The target is an EfeO-type cupredoxin-like domain-containing protein from an Actinomycetota bacterium.

Target sequence, possibly a single domain of the protein: MFFVATRATLNISSTAFDKSRIVIARNGVLTIRNADRKPYVLTIGATPLTVRAKSSASLRLPQKGTFSIVCAKWPSLVATVVVK

Starting binder sequence: ASEEEQVLARLNLRLMRRLEALGDEEVADRIAEAFRRAWQTGPSPRGIFRRFRREVRRALRELGKEGYAPEVERIFREAEEELKRARRRRAAS

Computed backbone of the complex, before any changes:
């Protein structure tokens, strides 16, 4: 792999992510942007992340691997992040 | 998320991890999209499972990766048994 982003963005609208799989470098920063009028509590691997309505939140991903991004309350919010 | 939905999420993650280990980004992308679409359109956890399996089979065929099929189908069969158990537990509660 020659190019791996150190920053990546995953957008939420209509209770859905805009991508199903996102790739980021180890120690990269994943930003979740929430265009919806309700908040979401996501789990990224084992780490929770709350994204308020009409707001953004970020998480640094320190470990290589493949991790789920899920929301317990809203199962339609599902994606995979690959940390290289 | 229900137990059934958790089974589906683990199934997808298991497939993604296997494909990442194989280094096959194109198949991994196709399968991730298949899961997202199946989740959005499936009428029930079992419906999501069946749609997902169908789309993965199509992806392997279209991408010329039918050599992965034995392991992928084994993963689906194991997940199907987990799904059946989760459904029975929900029905009993």
């Amino acid at each position: 792999m020659f190019f791996v982003a150190t920053r990546a963005t995953l957008n939420i609208s209509s209770t859905a992510f805009d991508k199903s799989r996102i790739v980021i470098a180890r120690n990269g920063v994943l930003t979740i942007r929430n265009a919806d009028r309700k908040p979401y509590v996501l789990t990224i691997g084992a780490t929770p992340l709350t994204v308020r309505a009409k707001s953004s939140a970020s998480l640094r991903l320190p470990q290589k691997g493949t991790f789920s991004i899920v929301c317990a309350k809203w199962p339609s919010l599902v994606a995979t992040v690959v940390v290289k | 998320a229900s137990e059934e939905e958790q089974v589906l999420a683990r199934l997808n993650l298991r497939l993604m991890r296997r494909l990442e280990a194989l280094g096959d980004e194109e198949v991994a992308d196709r399968i991730a999209e298949a899961f997202r679409r199946a989740w959005q359109t499936g009428p029930s956890p079992r419906g999501i499972f069946r749609r997902f399996r169908r789309e993965v089979r199509r992806a392997l065929r279209e991408l010329g990766k039918e050599g992965y099929a034995p392991e992928v189908e084994r993963i689906f069969r194991e997940a199907e048994e987990e799904l059946k158990r989760a459904r029975r537990r929900r029905a009993a509660s």

Each effect described here rests on how a structure prediction model rates the interface, so structures and outcomes alike are computed, not measured.

## Round 1: positions 5, 28 and 32

The starting binder is our template. Mutating its glutamate 5 to proline, alanine 28 to serine and alanine 32 to isoleucine is predicted to be deleterious. In the template, Glu5 rests on target Pro75, and both alanines lie against target Arg21. The variant cannot be placed confidently, so its contacts are unknown. Proline may disturb the first helix, or isoleucine may crowd the interface.

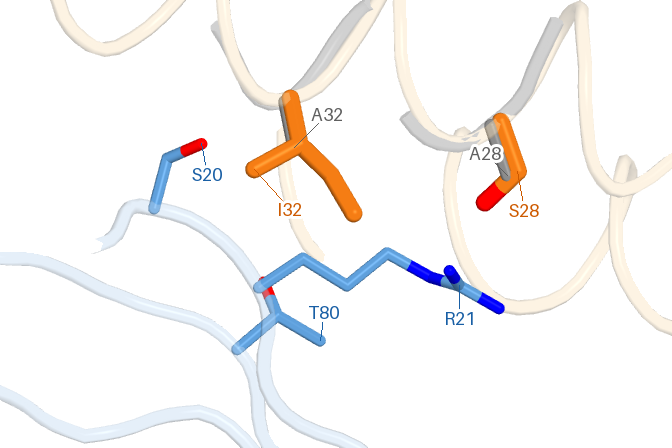
Alanine 32 to isoleucine and alanine 28 to serine, overlaid on the template pose near target Ser20, Arg21 and Thr80, with old side chains gray, new ones orange and target residues blue. Each close-up shows one of several predicted models, with close polar atoms joined by dashes; the text counts only contacts that most of the models share.

## Round 2: positions 5, 13 and 33

With glutamate 5 to aspartate, leucine 13 to lysine and glutamate 33 to leucine, the design ranks worse. Binder Leu13 normally covers target Thr66, Phe67 and Ser68, while Glu33 hydrogen-bonds to target Ser20. No reliable pose emerges, but lysine would bring charge into a packing site, and leucine has no side-chain group for hydrogen bonding.

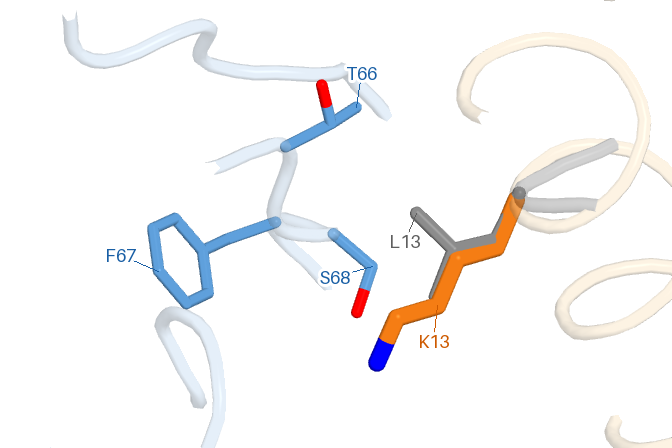
Leucine 13 to lysine, overlaid on the template pose beside target Thr66, Phe67 and Ser68.

## Round 3: position 17

Arginine 17 to histidine weakens the modelled interaction. The arginine lies along target Thr66 and hydrogen-bonds to its backbone. Histidine may be too short to do the same, although the variant's placement is too uncertain to confirm this.

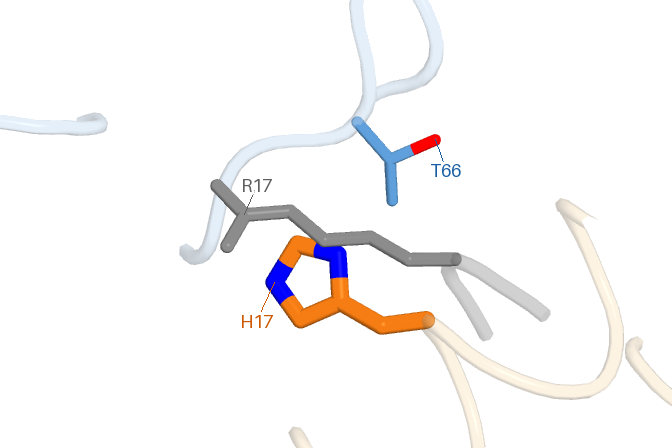
Arginine 17 to histidine, beside target Thr66.

## Round 4: positions 5, 16 and 33

Together, glutamate 5 to phenylalanine, methionine 16 to serine and glutamate 33 to lysine rank worse. Serine removes most of the side chain that covers target Thr80, and lysine reverses the charge beside target Ser20. Either could matter, but there is no dependable pose and no mutation is isolated.

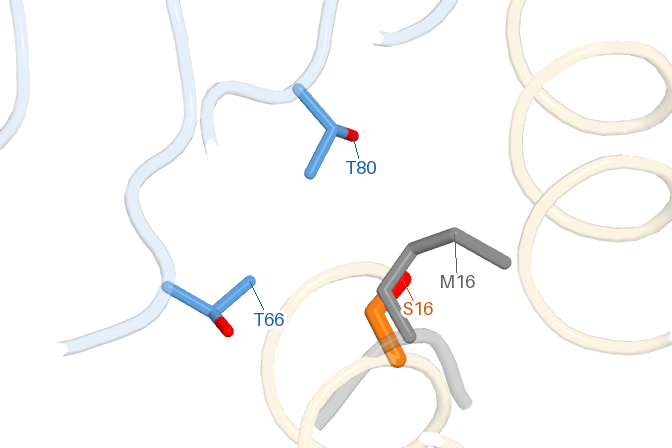
Methionine 16 to serine, near target Thr66 and Thr80.

## Round 5: positions 5, 20 and 25

Combining glutamate 5 to aspartate, glutamate 20 to aspartate and glutamate 25 to leucine is predicted to be deleterious. The template's Glu20 and Glu25 form salt bridges with target Arg21 and Lys84, respectively. The new contacts are unresolved, but shortening one acid and removing the other plausibly disrupts this pairing.

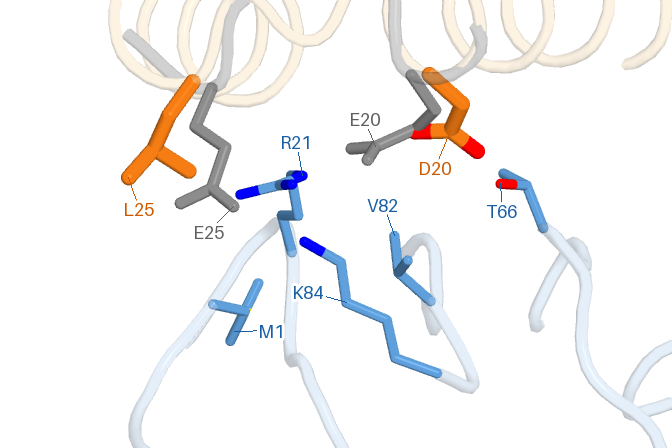
Glutamate 20 to aspartate and glutamate 25 to leucine, overlaid on the template pose near target Arg21, Val82 and Lys84.

## Round 6: position 25

On its own, glutamate 25 to asparagine ranks worse. A neutral amide cannot keep the salt bridge to target Lys84. This suggests that glutamate's charge or reach matters, though the variant has no trustworthy pose to inspect.

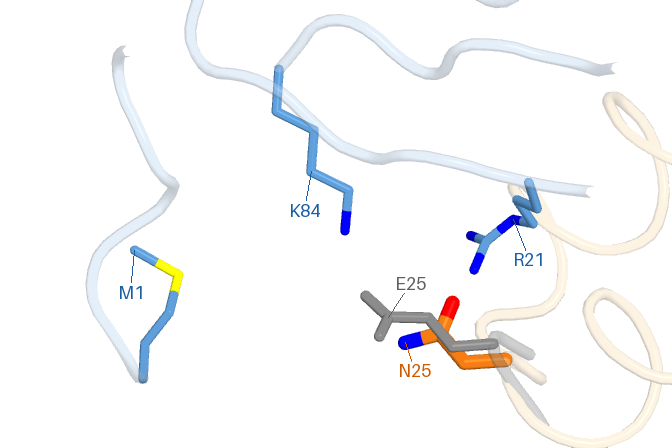
Glutamate 25 to asparagine, near target Arg21 and Lys84.

## Round 7: positions 25, 29 and 39

After glutamate 25 to alanine, aspartate 29 to glutamate and tryptophan 39 to tyrosine, the modelled interaction gets weaker. In the template, Asp29 pairs with target Arg21, and Trp39 spreads over target Pro75, Ser76 and Val78. The variant's geometry is uncertain. Tyrosine offers a smaller ring, but losing the acid at position 25 could be explanation enough.

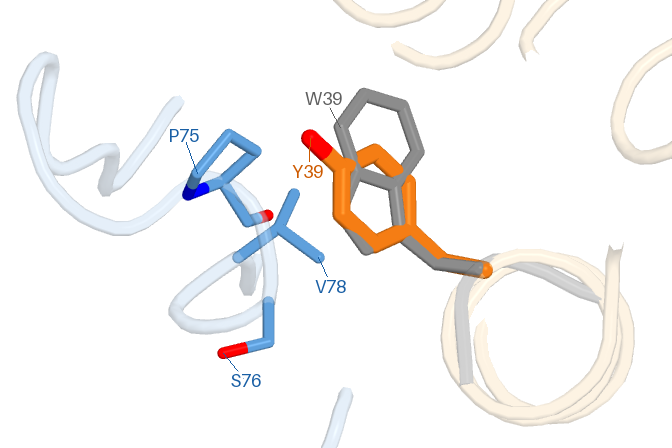
Tryptophan 39 to tyrosine, overlaid on the template pose against target Pro75, Ser76 and Val78.

## Round 8: positions 13, 20 and 36

A variant carrying leucine 13 to isoleucine, glutamate 20 to alanine and arginine 36 to lysine ranks worse. Alanine cannot form the salt bridge to target Arg21, and lysine may not reproduce arginine's hydrogen bond to the backbone of target Phe17. Without a reliable pose, both explanations remain tentative.

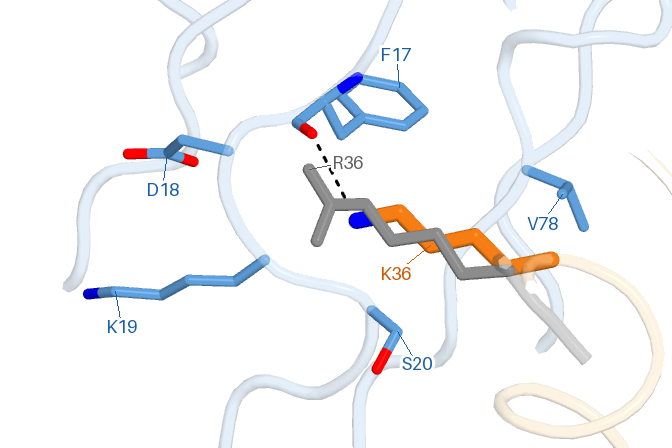
Arginine 36 to lysine, near target Phe17, Ser20 and Val78.

## Round 9: positions 1, 28 and 35

Alanine 1 to glycine, alanine 28 to lysine and phenylalanine 35 to methionine are jointly predicted to be deleterious. Binder Ala1 originally shares a backbone hydrogen bond with target Ala72, and Phe35 touches target Val78. The new arrangement is unclear, but lysine would put a positive charge near target Arg21, inviting repulsion.

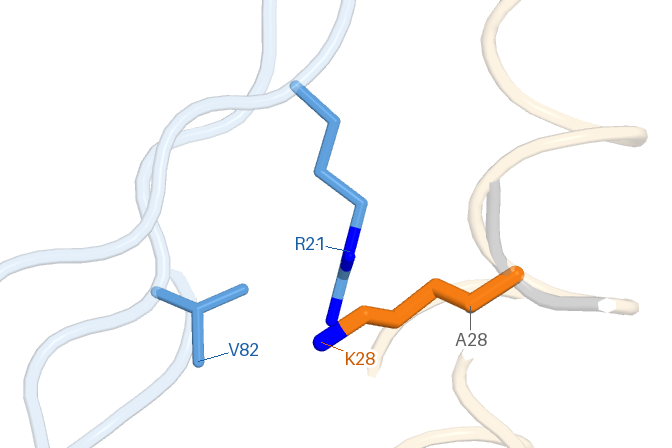
Alanine 28 to lysine, overlaid on the template pose near target Arg21 and Val82.

## Round 10: position 28

Alanine 28 to aspartate makes the modelled interaction weaker. An acid might seem a natural partner for target Arg21, yet the model finds no convincing placement. Alanine may simply fit this close approach better than a larger, polar side chain.

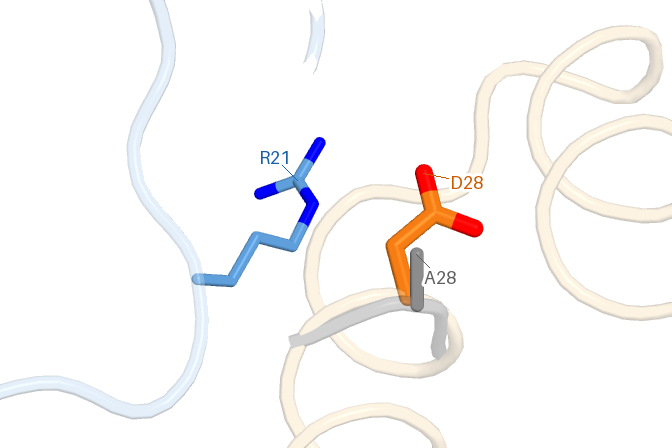
Alanine 28 to aspartate, beside target Arg21.

## Round 11: positions 28, 32 and 35

The combination of alanine 28 to glutamate, alanine 32 to tyrosine and phenylalanine 35 to methionine ranks worse. Both small residues facing target Arg21 become much larger. Crowding is a reasonable guess, although the variant's contacts cannot be assigned.

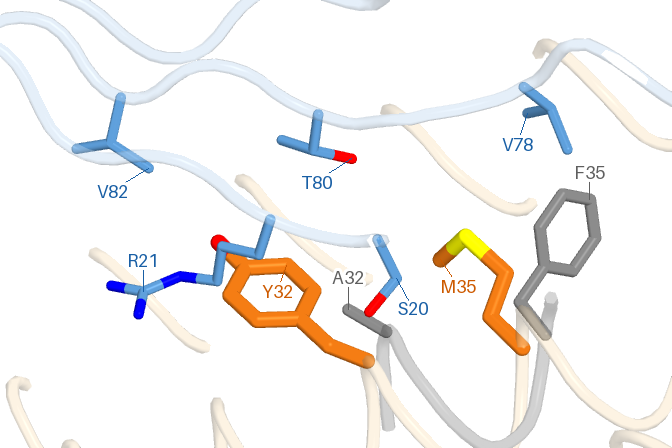
Alanine 32 to tyrosine and phenylalanine 35 to methionine, overlaid on the template pose near target Ser20, Arg21 and Val78.

## Round 12: positions 13, 17 and 29

Changing leucine 13 to phenylalanine, arginine 17 to phenylalanine and aspartate 29 to leucine is predicted to be deleterious, so the starting binder remains the template. The pose is uncertain, but nonpolar side chains can supply neither Arg17's hydrogen bond to target Thr66 nor Asp29's salt bridge to target Arg21.

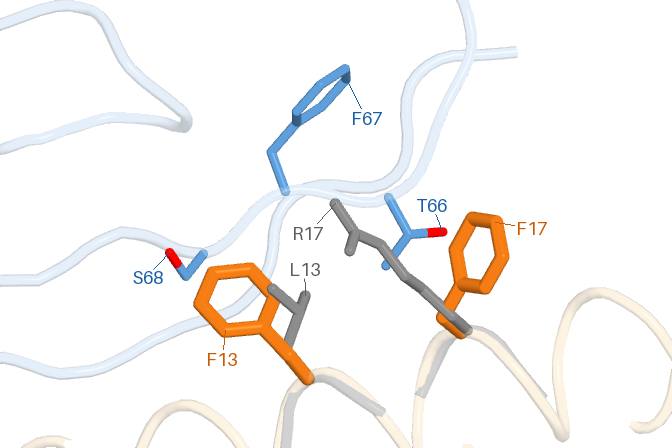
Leucine 13 and arginine 17 to phenylalanine, overlaid on the template pose beside target Thr66, Phe67 and Ser68.

## Round 13: position 9

With alanine 9 to histidine, the modelled interaction gets much stronger, and this variant becomes the template. Alanine makes no consistent contact, whereas the histidine reaches from the first helix to target Val70.

Elsewhere, binder Asn12 gains a hydrogen bond to target Thr80, and binder Glu20 and Glu25 add salt bridges to target Lys84 and Arg21, respectively. The ring probably fills unused space and helps the whole binder settle against the target's strands.

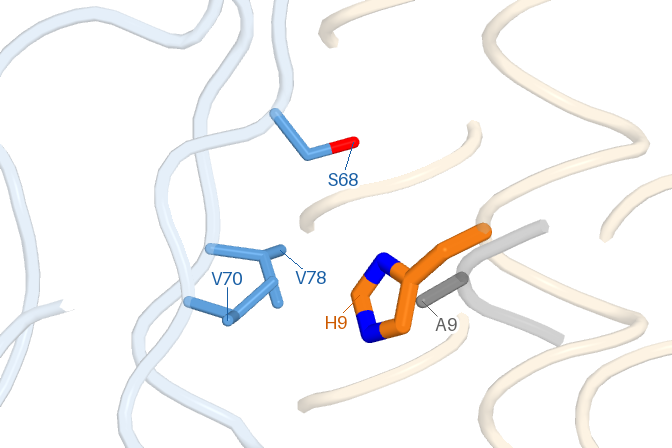
Alanine 9 to histidine, near target Ser68, Val70 and Val78.

## Round 14: position 36

Arginine 36 to alanine ranks worse than the new template. The arginine hydrogen-bonds to target Ser20 and the backbone of target Phe17, and also leans on target Val78. Alanine only grazes Ser20 and Val78, and binder Glu33 loses its own hydrogen bond to Ser20. A long hydrogen-bond donor seems to help secure this target loop.

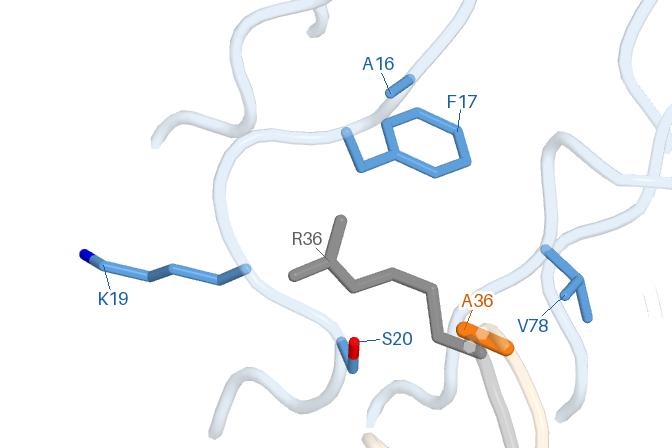
Arginine 36 to alanine, near target Phe17, Ser20 and Val78.

## Round 15: positions 25, 33 and 39

Glutamate 25 to aspartate, glutamate 33 to arginine and tryptophan 39 to proline are together predicted to be strongly deleterious. Binder Asp25 keeps the salt bridge to target Arg21 but loses the one to Lys84. Arg33 merely brushes target Ser20, where glutamate makes a hydrogen bond, and Pro39 gives up the packing on target Pro75, Ser76 and Val78.

Binder Asn12 also loses its bond to target Thr80. Proline may distort the second helix as well, but the individual costs cannot be separated.

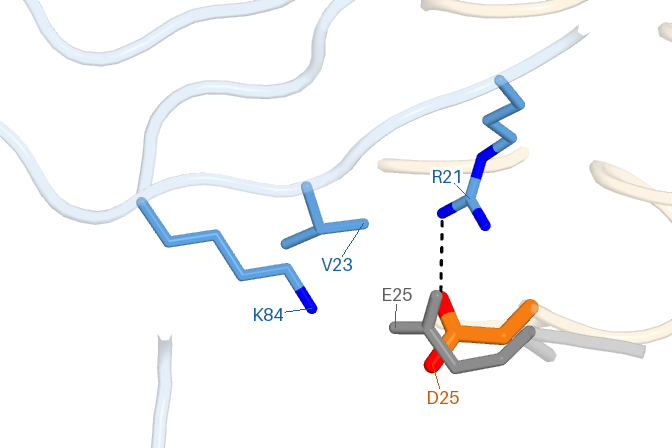
Glutamate 25 to aspartate, near target Arg21, Val23 and Lys84.

## Round 16: position 32

Alanine 32 to histidine ranks far worse. Alanine sits against target Ser20 and Arg21. Histidine keeps Ser20, trades Arg21 for target Val78 and Ala79, and hydrogen-bonds to target Thr80.

Although binder Ala1 and Glu5 gain contacts, Asn12 loses its bond to target Thr80, and binder Arg36 and Trp39 both lose their packing on Val78. The ring appears to make its contacts at its neighbours' expense, consistent with the earlier variants that enlarge this position.

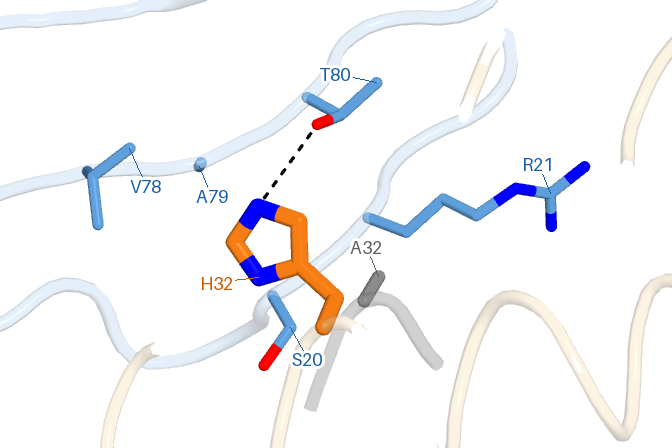
Alanine 32 to histidine, among target Ser20, Arg21, Val78, Ala79 and Thr80.

## Round 17: position 13

Mutating leucine 13 to glutamine weakens the modelled interaction. Leucine packs against target Thr66 and Phe67, which glutamine only skims. Binder His9 gains a hydrogen bond to target Ser68, but Arg17 loses its bond to the target's Thr66 backbone, and Arg36 slips off target Val78. Leucine's nonpolar shape probably seats the helix better.

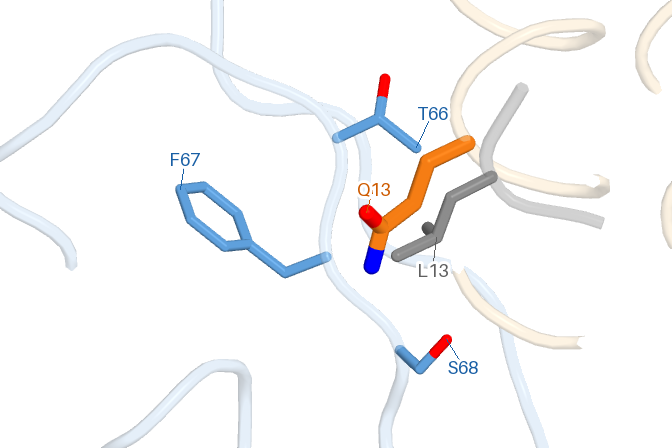
Leucine 13 to glutamine, beside target Thr66, Phe67 and Ser68.

## Round 18: positions 1, 35 and 40

Alanine 1 to methionine, phenylalanine 35 to asparagine and glutamine 40 to arginine are together predicted to be beneficial, and all are kept. Where the template's Ala1 has no stable contact, Met1 lies on target Ala72 and Pro75. Asn35 largely gives up phenylalanine's contact with target Val78, and Arg40, like glutamine, hardly touches the target.

Binder Glu5 now packs against target Pro75, His9 hydrogen-bonds to that proline's backbone, and Glu33 adds a backbone hydrogen bond with target Ser20. In exchange, binder Asn12 loses its bond to target Thr80, and Arg36 loses its bond to target Ser20 and its packing on Val78. Closer packing around Pro75 may explain the gain, but no single mutation can be credited.

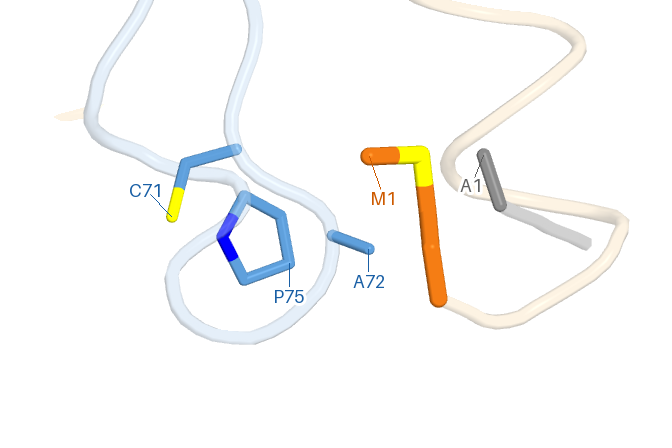
Alanine 1 to methionine, near target Cys71, Ala72 and Pro75.

## What the predictions favor

The best design overall carries alanine 1 to methionine, alanine 9 to histidine, phenylalanine 35 to asparagine and glutamine 40 to arginine. It ranks far better than the start, and its interface is predicted with confidence.

Final binder sequence: MSEEEQVLHRLNLRLMRRLEALGDEEVADRIAEANRRAWRTGPSPRGIFRRFRREVRRALRELGKEGYAPEVERIFREAEEELKRARRRRAAS

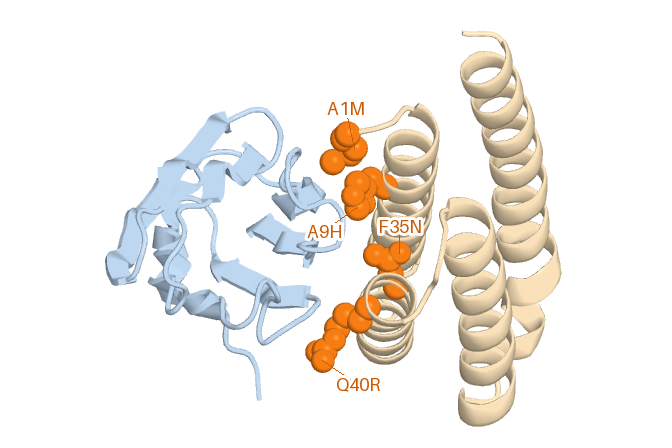
The final complex, with the target pale blue, the binder pale orange and side chains that differ from the start as orange spheres.

Along the binder's first helix, the predictions favor histidine at position 9, reaching target Val70 and Val78, as the clearest single gain. They also favor nonpolar leucine at 13 and a long hydrogen-bond donor, arginine, at 17, both against target Thr66. On the second helix, they favor arginine at 36 for the target loop containing Phe17 and Ser20.

Target Arg21 and Lys84 are met by acids at binder positions 20, 25 and 29, with the most direct evidence for Glu25. Binder Met1, Met16 and Trp39 supply packing and Glu33 supplies hydrogen bonds, although these positions are tested only in combinations.

Positions 28 and 32 appear best left as alanine. The predictions argue against adding bulk there, removing the acids that face the target's basic residues, or putting a polar side chain at position 13.